# Reading the interface of a minibinder against an Rpn family protein

The target is an Rpn family recombination-promoting nuclease/putative transposase from Enterobacterales, possibly just one domain of it.

Target sequence: QRDLAELVDRLAPILLAGYLSSSQVISLVHYIVQAGETSDAEAFVRELAQRVPQHGDALMTIAQQLEQKGIEKGIQLGEQRGIEKGKREATLKIARTMLQNGIDRNTVIKMTGLTEDDLAQIRH

Its site includes a helical stretch from E6 to I14, a loop carrying Y19 and L20, and a helical stretch from Q24 to A35 that leads into a loop at G36 and E37.

The binder is a 63-residue minibinder that meets this site mainly through helices 2 and 3.

Starting sequence: SLEETISKIKKILEEIGDRDAPLVFVMRMLIRALRKLRGDPEKVAHILSIIGSLIRKWARQNS

In silico complex, binder last:
């Protein structure tokens, strides 16, 4: 947040002064984002677009691309985490059933891939 | 070498000094980017192009 405002405040005068073409502005913004100079790339670019109208279309295009990437990554991470959580819950259920049917702990570990700590926490 | 080029750019930054603090800030940021992206010649060339444009514009305004 603090880094975003400072970065915009220092960069906007350079862009307003007309030092760079639109192509150079696009490249500069991409390098700033890629180099990790800002913690919130989309917010940085949107604020910059508001302050530098002569490059506003190009900057908003970048902001929209960053937004879409963030949405796609969030969907992928959420789906992966949901699948992993579901697999773990199913595996724990299977392990519980195996223990309840008298299968030894070493066999349960071998067949389910769970750790000894995981099994220690199972209540049957 | 890239470090020789950076050294030349830093000497220009010293000449600019407080006369254009935002320009110095942006150019120092671009030097950091050069070092992080040094394995990508296309990106290094683009960053150097931007630095060149900033230097040329500053020089025209102060000549």
């Amino acid at each position: 947040q603090r880094d975003l405002a400072e970065l915009v405040d220092r960069l906007a005068p350079i862009l307003l002064a007309g030092y760079l073409s639109s192509s150079q502005v696009i490249s500069l913004v991409h390098y700033i984002v890629q180099a990790g100079e800002t913690s919130d790339a989309e917010a940085f670019v949107r604020e910059l677009a508001q302050r530098v109208p002569q490059h506003g279309d190009a900057l908003m295009t970048i902001a929209q691309q960053l937004e879409q990437k963030g949405i796609e990554k969030g969907i992928q991470l959420g789906e992966q985490r949901g699948i992993e959580k579901g697999k773990r819950e199913a595996t724990l259920k299977i392990a519980r059933t195996m223990l309840q049917n008298g299968i030894d702990r070493n066999t349960v570990i071998k067949m389910t891939g769970l750790t000894e700590d995981d099994l220690a926490q199972i209540r049957h | 070498s890239l470090e020789e080029t950076i050294s030349k750019i830093k000497k220009i930054l010293e000449e600019i000094g407080d006369r254009d603090a935002p320009l110095v800030f942006v150019m120092r940021m671009l030097i950091r980017a050069l070092r992080k992206l040094r394995g990508d010649p296309e990106k290094v060339a683009h960053i150097l192009s931007i630095i060149g444009s900033l230097i040329r514009k500053w020089a025209r305004q102060n000549s």

Every structure here is computed rather than measured, as is every gain, loss or tie in binding. Each trial makes a mutation in the parent, meaning the best design so far.

## Helix 3 and the target's Y19 loop

Trial 1 makes K57N in helix 3, where the binder's lysine rests against target Y19. Does it leave predicted binding better or worse than the parent's?

Prediction: Neither; binding looks about equal, and the parent stays. Asparagine still touches target Y19, suggesting that this contact does not require lysine. Binder S49 gains a hydrogen bond to target Q24, while binder D20 and P22 lose their links to target Y19 and I14, respectively.

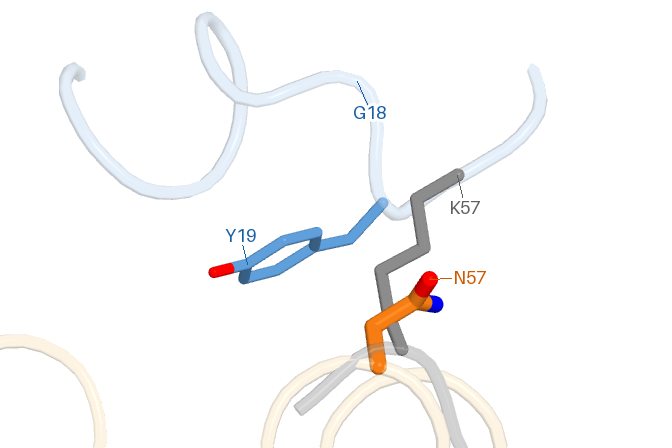
K57N beside target G18 and Y19, with the old side chain gray, the new one orange and target residues blue. The close-ups each come from a single predicted structure, whose polar contacts are dashed; only those that persist from model to model count as bonds in the text.

Trial 2 makes G52S, at a helix 3 glycine with no lasting target contact. Is the variant expected to bind better than, worse than or the same as the parent?

Prediction: The same, so glycine stays. Serine does not engage the target either, and binder I50 loses contact with target Q24 at no apparent cost.

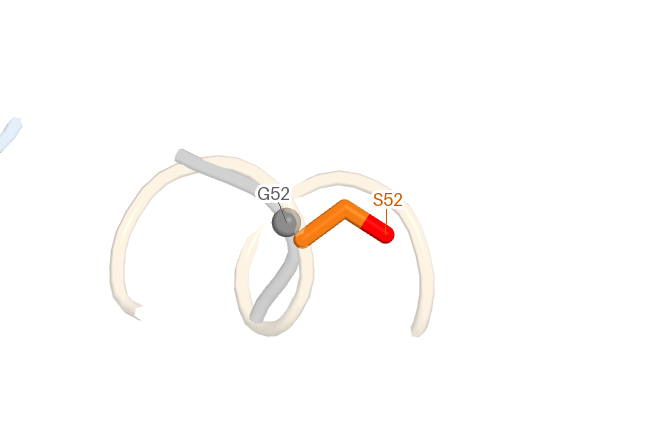
G52S, with no target residue close enough to draw.

## Positions on and off the binding face

Trial 3 makes L34A, shortening a helix 2 leucine that has no consistent contact with the target. Is the variant predicted to bind worse than the parent?

Prediction: No, it is far better, and L34A is carried forward. Alanine also stays clear of the target, but binder K36 gains a salt bridge to target E37, while binder I50 leaves target Q24. The smaller side chain may let the binder's helices settle differently, though the contacts alone do not explain so large a gain.

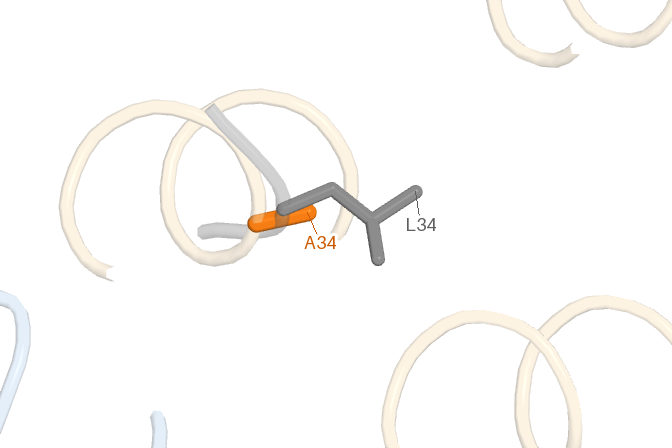
L34A, with no target residue near enough to show.

Trial 4 makes H46D in helix 3, where histidine lies against target Y31 and hydrogen-bonds to it. Does this sacrifice modelled binding strength?

Prediction: Yes, a great deal, and the mutation is dropped. Aspartate keeps both interactions, although binder I50 loses touch with target Y31. One possible cost is that a carboxylate must shed some of its water to sit against the ring.

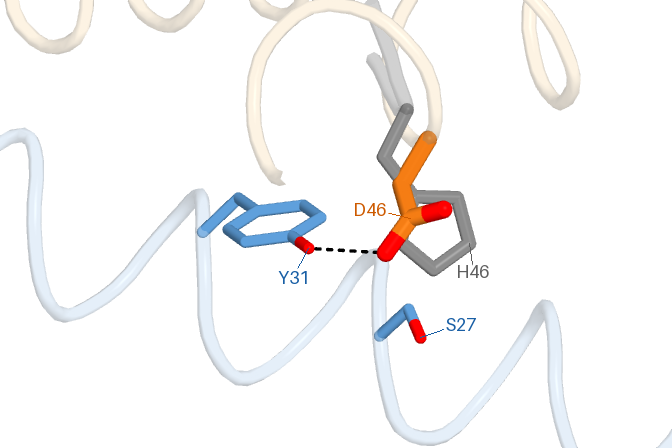
H46D beside target S27 and Y31.

## Along helix 2

Trial 5 makes M29Y in helix 2, where methionine fits among target L7, I32 and E37. If the parent acquires it, which way does computed binding move?

Prediction: Sharply downward, most likely, so methionine stays. The variant has no reliable modelled placement on the target, leaving no contacts to interpret. A rigid ring may not fit where a flexible chain does.

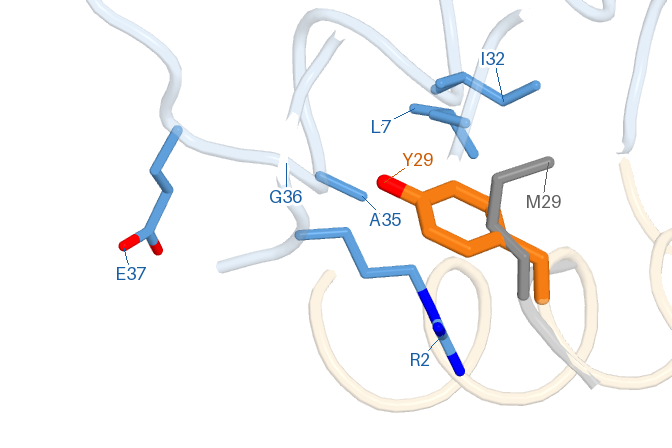
M29Y with target residues including L7, I32, A35 and E37.

Trial 6 makes P22D near the start of helix 2, where proline only grazes target R10 and I14. Does it leave predicted binding better or worse?

Prediction: Better, and the parent now carries P22D/L34A. Aspartate sits against both target residues and forms a salt bridge with R10. Pairing opposite charges at the edge of the site probably accounts for the gain.

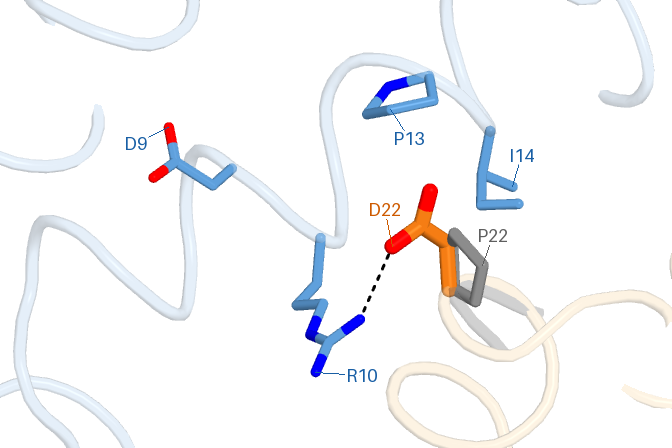
P22D beside target D9, R10, P13 and I14.

Trial 7 makes V26W in helix 2, where valine nestles against target L11 and I14. Is modelled binding better, worse or the same?

Prediction: Far worse, so valine stays. Tryptophan keeps those partners, reaches target L7, R10 and I32, and hydrogen-bonds to the R10 backbone. Other contacts appear too, yet binder D22 and L23 lose target I14, and binder F25 loses target E6. The large ring seems to displace its neighbours, so touching more need not mean fitting better.

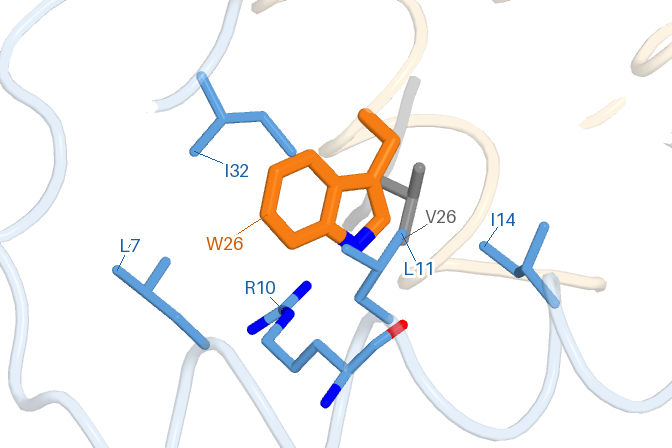
V26W among target L7, R10, L11, I14 and I32.

Trial 8 makes L37F late in helix 2, where leucine touches target Y31, Q34 and A35. Is the variant expected to bind worse than the parent?

Prediction: No, it is about equivalent, and the parent is unchanged. Phenylalanine keeps target Q34 and A35 but loses Y31, and the salt bridge from binder K36 to target E37 disappears. This position appears to tolerate a different hydrophobic shape.

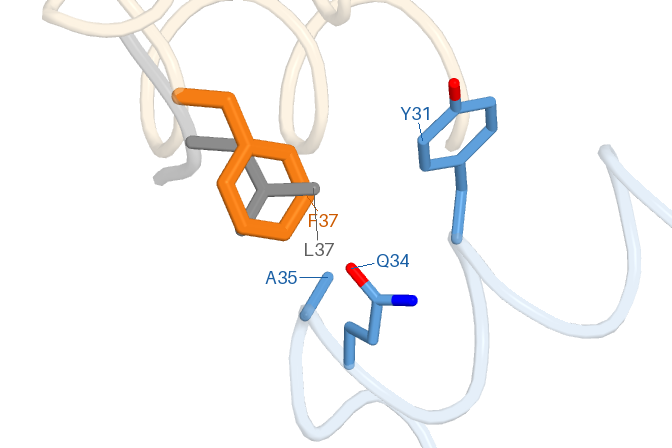
L37F beside target Y31, Q34 and A35.

## Helix 3 across target Y19 to Y31

Trial 9 makes L54K in helix 3, where leucine covers target Y19 and L20. Does this sacrifice predicted binding strength?

Prediction: Yes, heavily, so leucine stays. Lysine still touches target L20 and hydrogen-bonds to target Q24 and the Y19 backbone, but binder D22, L23 and F25 each lose some packing. A charge on this hydrophobic patch plausibly shifts the binder, at a cost the new bonds cannot repay.

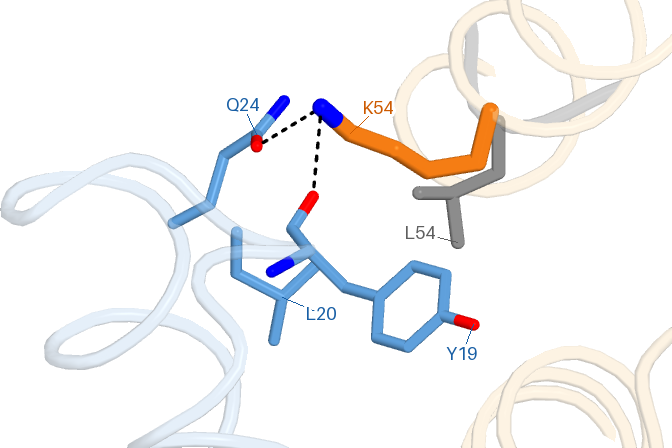
L54K beside target Y19, L20 and Q24, with the old binder laid onto the new pose.

Trial 10 makes I50V in helix 3, where isoleucine spans target L20, L28 and Y31. Which way would computed binding move?

Prediction: Steeply downward, most likely, and isoleucine is kept. Valine reaches only target L20. Although just one carbon smaller, it probably leaves a gap in the hydrophobic middle of the interface.

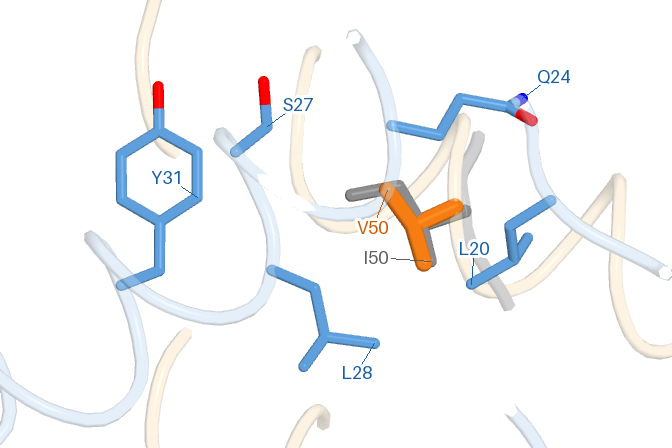
I50V among target L20, Q24, S27, L28 and Y31.

Trial 11 makes H46M, replacing the helix 3 histidine that both touches and hydrogen-bonds to target Y31. Does it leave modelled binding better or worse?

Prediction: Much worse, and the parent stands. Methionine keeps the packing without the hydrogen bond, which may be part of the cost. Farther away, binder R32 loses its packing against target E37, and binder K36 its salt bridge.

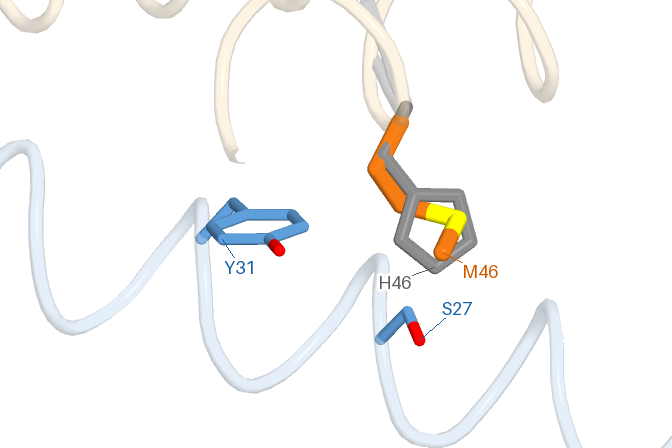
H46M next to target S27 and Y31.

Trial 12 makes H46I, putting a branched hydrocarbon in place of the same histidine at target Y31. Is predicted binding better, worse or the same?

Prediction: Far worse, so histidine stays. Isoleucine touches target Y31 with no hydrogen bond, and helix 2 loses some packing. Since aspartate keeps the bond and also fares badly, the position seems to want histidine's combination of a flat, largely neutral ring and hydrogen bonding.

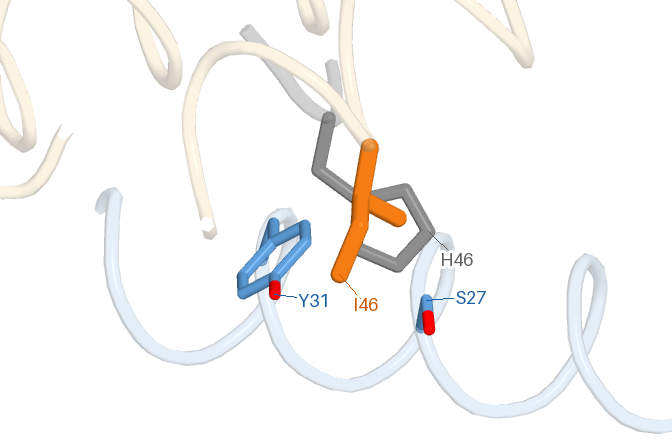
H46I alongside target S27 and Y31.

## Around target Y31 to E37

Trial 13 makes M29S, replacing the helix 2 methionine that contacts target L7, I32 and E37. Is the variant predicted to bind worse than the parent?

Prediction: No, it is roughly equivalent, and the parent is retained. Serine merely brushes target L7 and E37, while binder D22 picks up target P13. Methionine's packing apparently contributes less than its central location suggests.

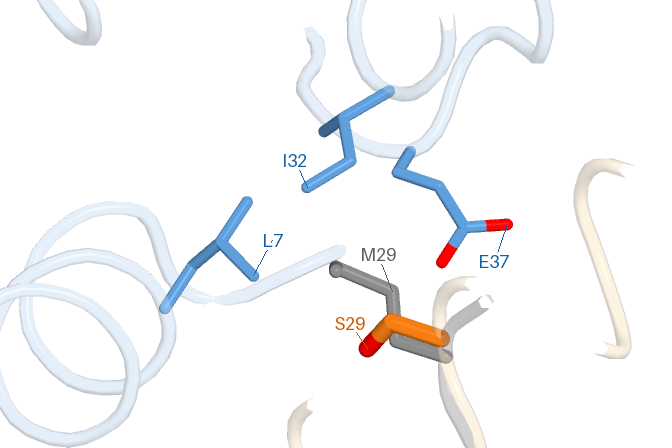
M29S with target L7, I32 and E37.

Trial 14 makes K43L in helix 3, where lysine lies along target Y31 and hydrogen-bonds to target Q34. Does this sacrifice computed binding strength?

Prediction: Yes, by a wide margin, so lysine stays. Leucine preserves the contact with target Y31 but cannot hydrogen-bond to Q34 through its side chain. Lysine's charged tip therefore seems to matter.

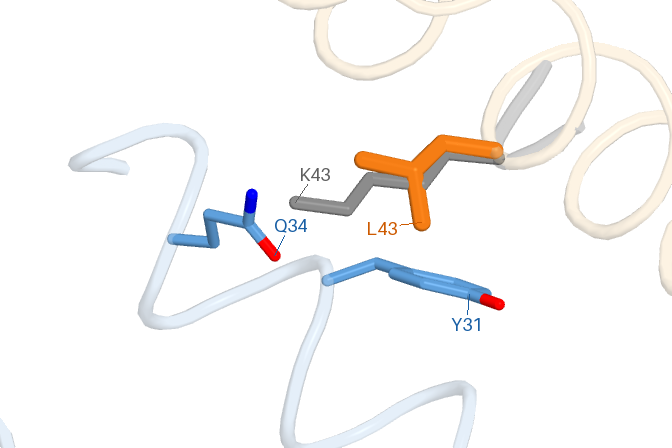
K43L beside target Y31 and Q34.

Trial 15 makes M29F, again at the helix 2 methionine between target L7, I32 and E37. If the parent takes it on, where does predicted binding go?

Prediction: Far downward, most likely, and the mutation is set aside. Phenylalanine touches target I32 and A35 but loses L7 and E37, while binder I50 comes off target L28. With serine tolerated and both aromatics disfavored, rigid bulk is the likely problem.

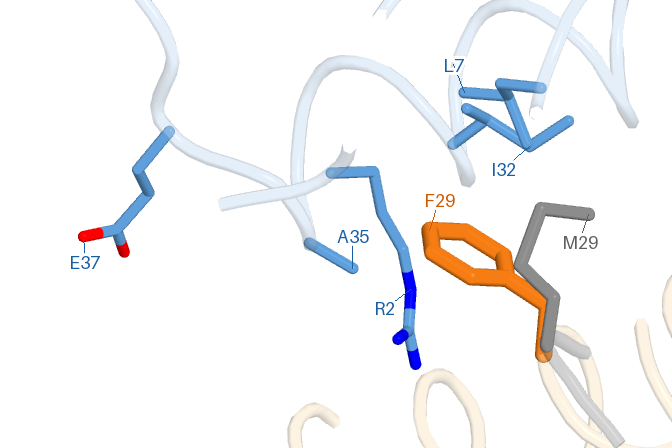
M29F among target R2, L7, I32, A35 and E37.

Trial 16 makes K43R, exchanging the helix 3 lysine at target Y31 and Q34 for another positive residue. Does it leave expected binding better or worse?

Prediction: Worse, and lysine is kept. Arginine touches target Y31 but, like leucine, lacks the hydrogen bond to target Q34. Keeping the charge may soften the loss, but the geometry of the tip appears to count as well.

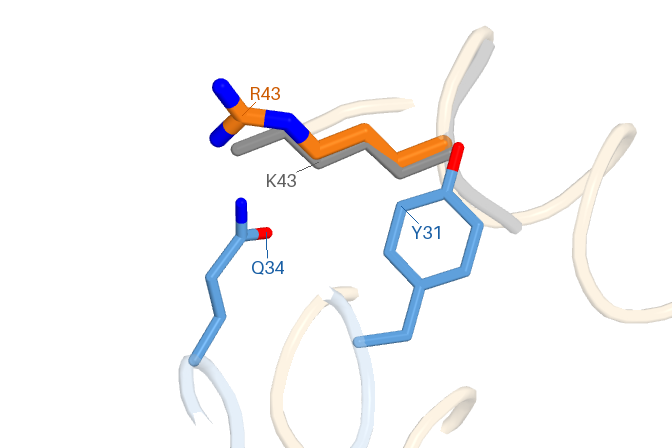
K43R next to target Y31 and Q34.

Trial 17 makes L37M, at the helix 2 leucine resting on target Y31, Q34 and A35. Is modelled binding better, worse or the same?

Prediction: About the same, so leucine stays. Methionine keeps the same partners. Together with L37F, this suggests that several sizeable hydrophobic side chains serve equally well here.

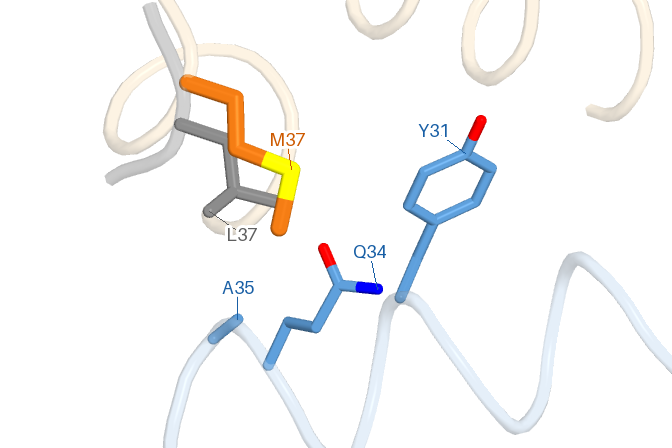
L37M alongside target Y31, Q34 and A35.

## The edge and middle of the site

Trial 18 makes F25Y in helix 2, where phenylalanine lies across target E6, L7 and R10. Is the variant expected to bind worse than the parent?

Prediction: No, it is comparable, and the parent remains. Tyrosine covers the same residues, though binder K36 loses its hydrogen bond to the backbone of target A35. The shared ring probably does the work, with the hydroxyl adding little.

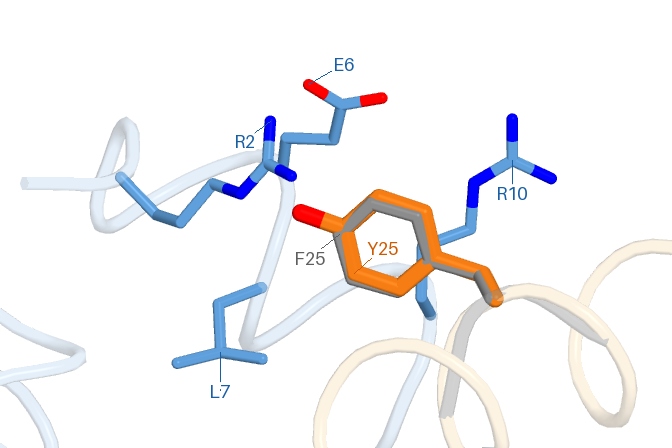
F25Y beside target R2, E6, L7 and R10.

Trial 19 makes I50L, moving the branch of the helix 3 side chain that meets target L20, L28 and Y31. Does this sacrifice predicted binding strength?

Prediction: No, strength is preserved, and with no gain the parent stays. Leucine keeps target L28 and Y31 while trading L20 for Q24 and S27. Compared with valine, it suggests that sufficient size matters more than the branching pattern.

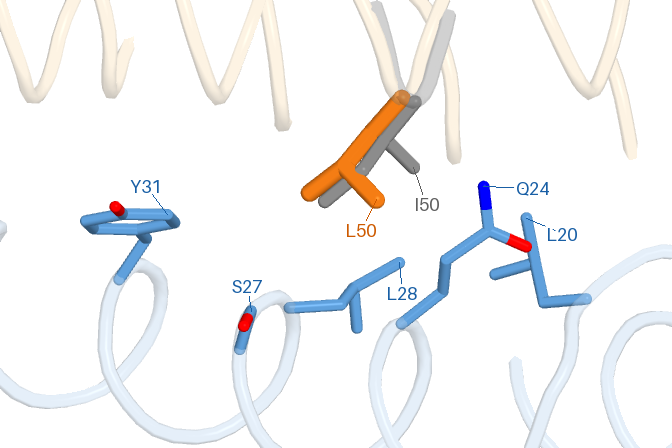
I50L among target L20, Q24, S27, L28 and Y31.

## The whole interface

The best design overall is P22D/L34A, predicted to bind far better than the start, with a confidently modelled interface.

Final sequence: SLEETISKIKKILEEIGDRDADLVFVMRMLIRAARKLRGDPEKVAHILSIIGSLIRKWARQNS

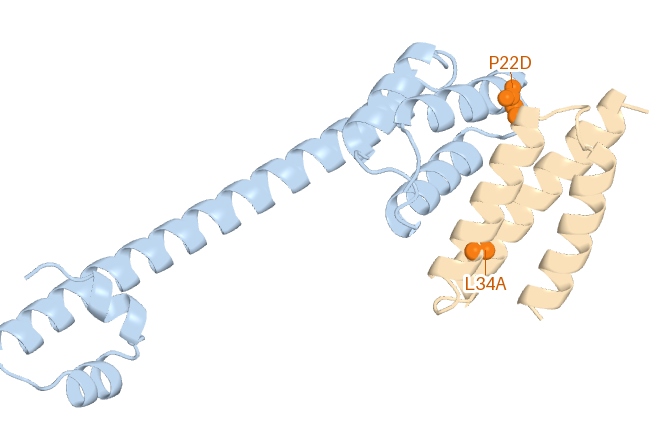
The whole final complex, with the target pale blue, the binder pale orange and the side chains of P22D/L34A as orange spheres.

The predictions favor a closely fitted hydrophobic middle: binder V26 against target L11 and I14, isoleucine or leucine at binder position 50 against target L28 and Y31, and binder L54 against target Y19 and L20. Binder L23, L30 and I47 add packing but are untested.

Around that middle, they favor specific polar partners: binder H46 for target Y31, binder K43 for target Q34, and binder D22 for target R10. Binder R32 and K36, also untested, pair with target E37. Away from direct contact, alanine is strongly preferred to leucine at binder position 34. There is some freedom at binder position 25 (either aromatic tried), 37 (leucine, methionine or phenylalanine), 29 (methionine or serine), 52 (glycine or serine) and 57 (lysine or asparagine).

In the binder, the predictions argue against tryptophan at 26, aromatic rings at 29, shrinking 50 to valine and placing lysine at 54. They also disfavor replacing H46 or K43 with residues that reproduce only part of their chemistry.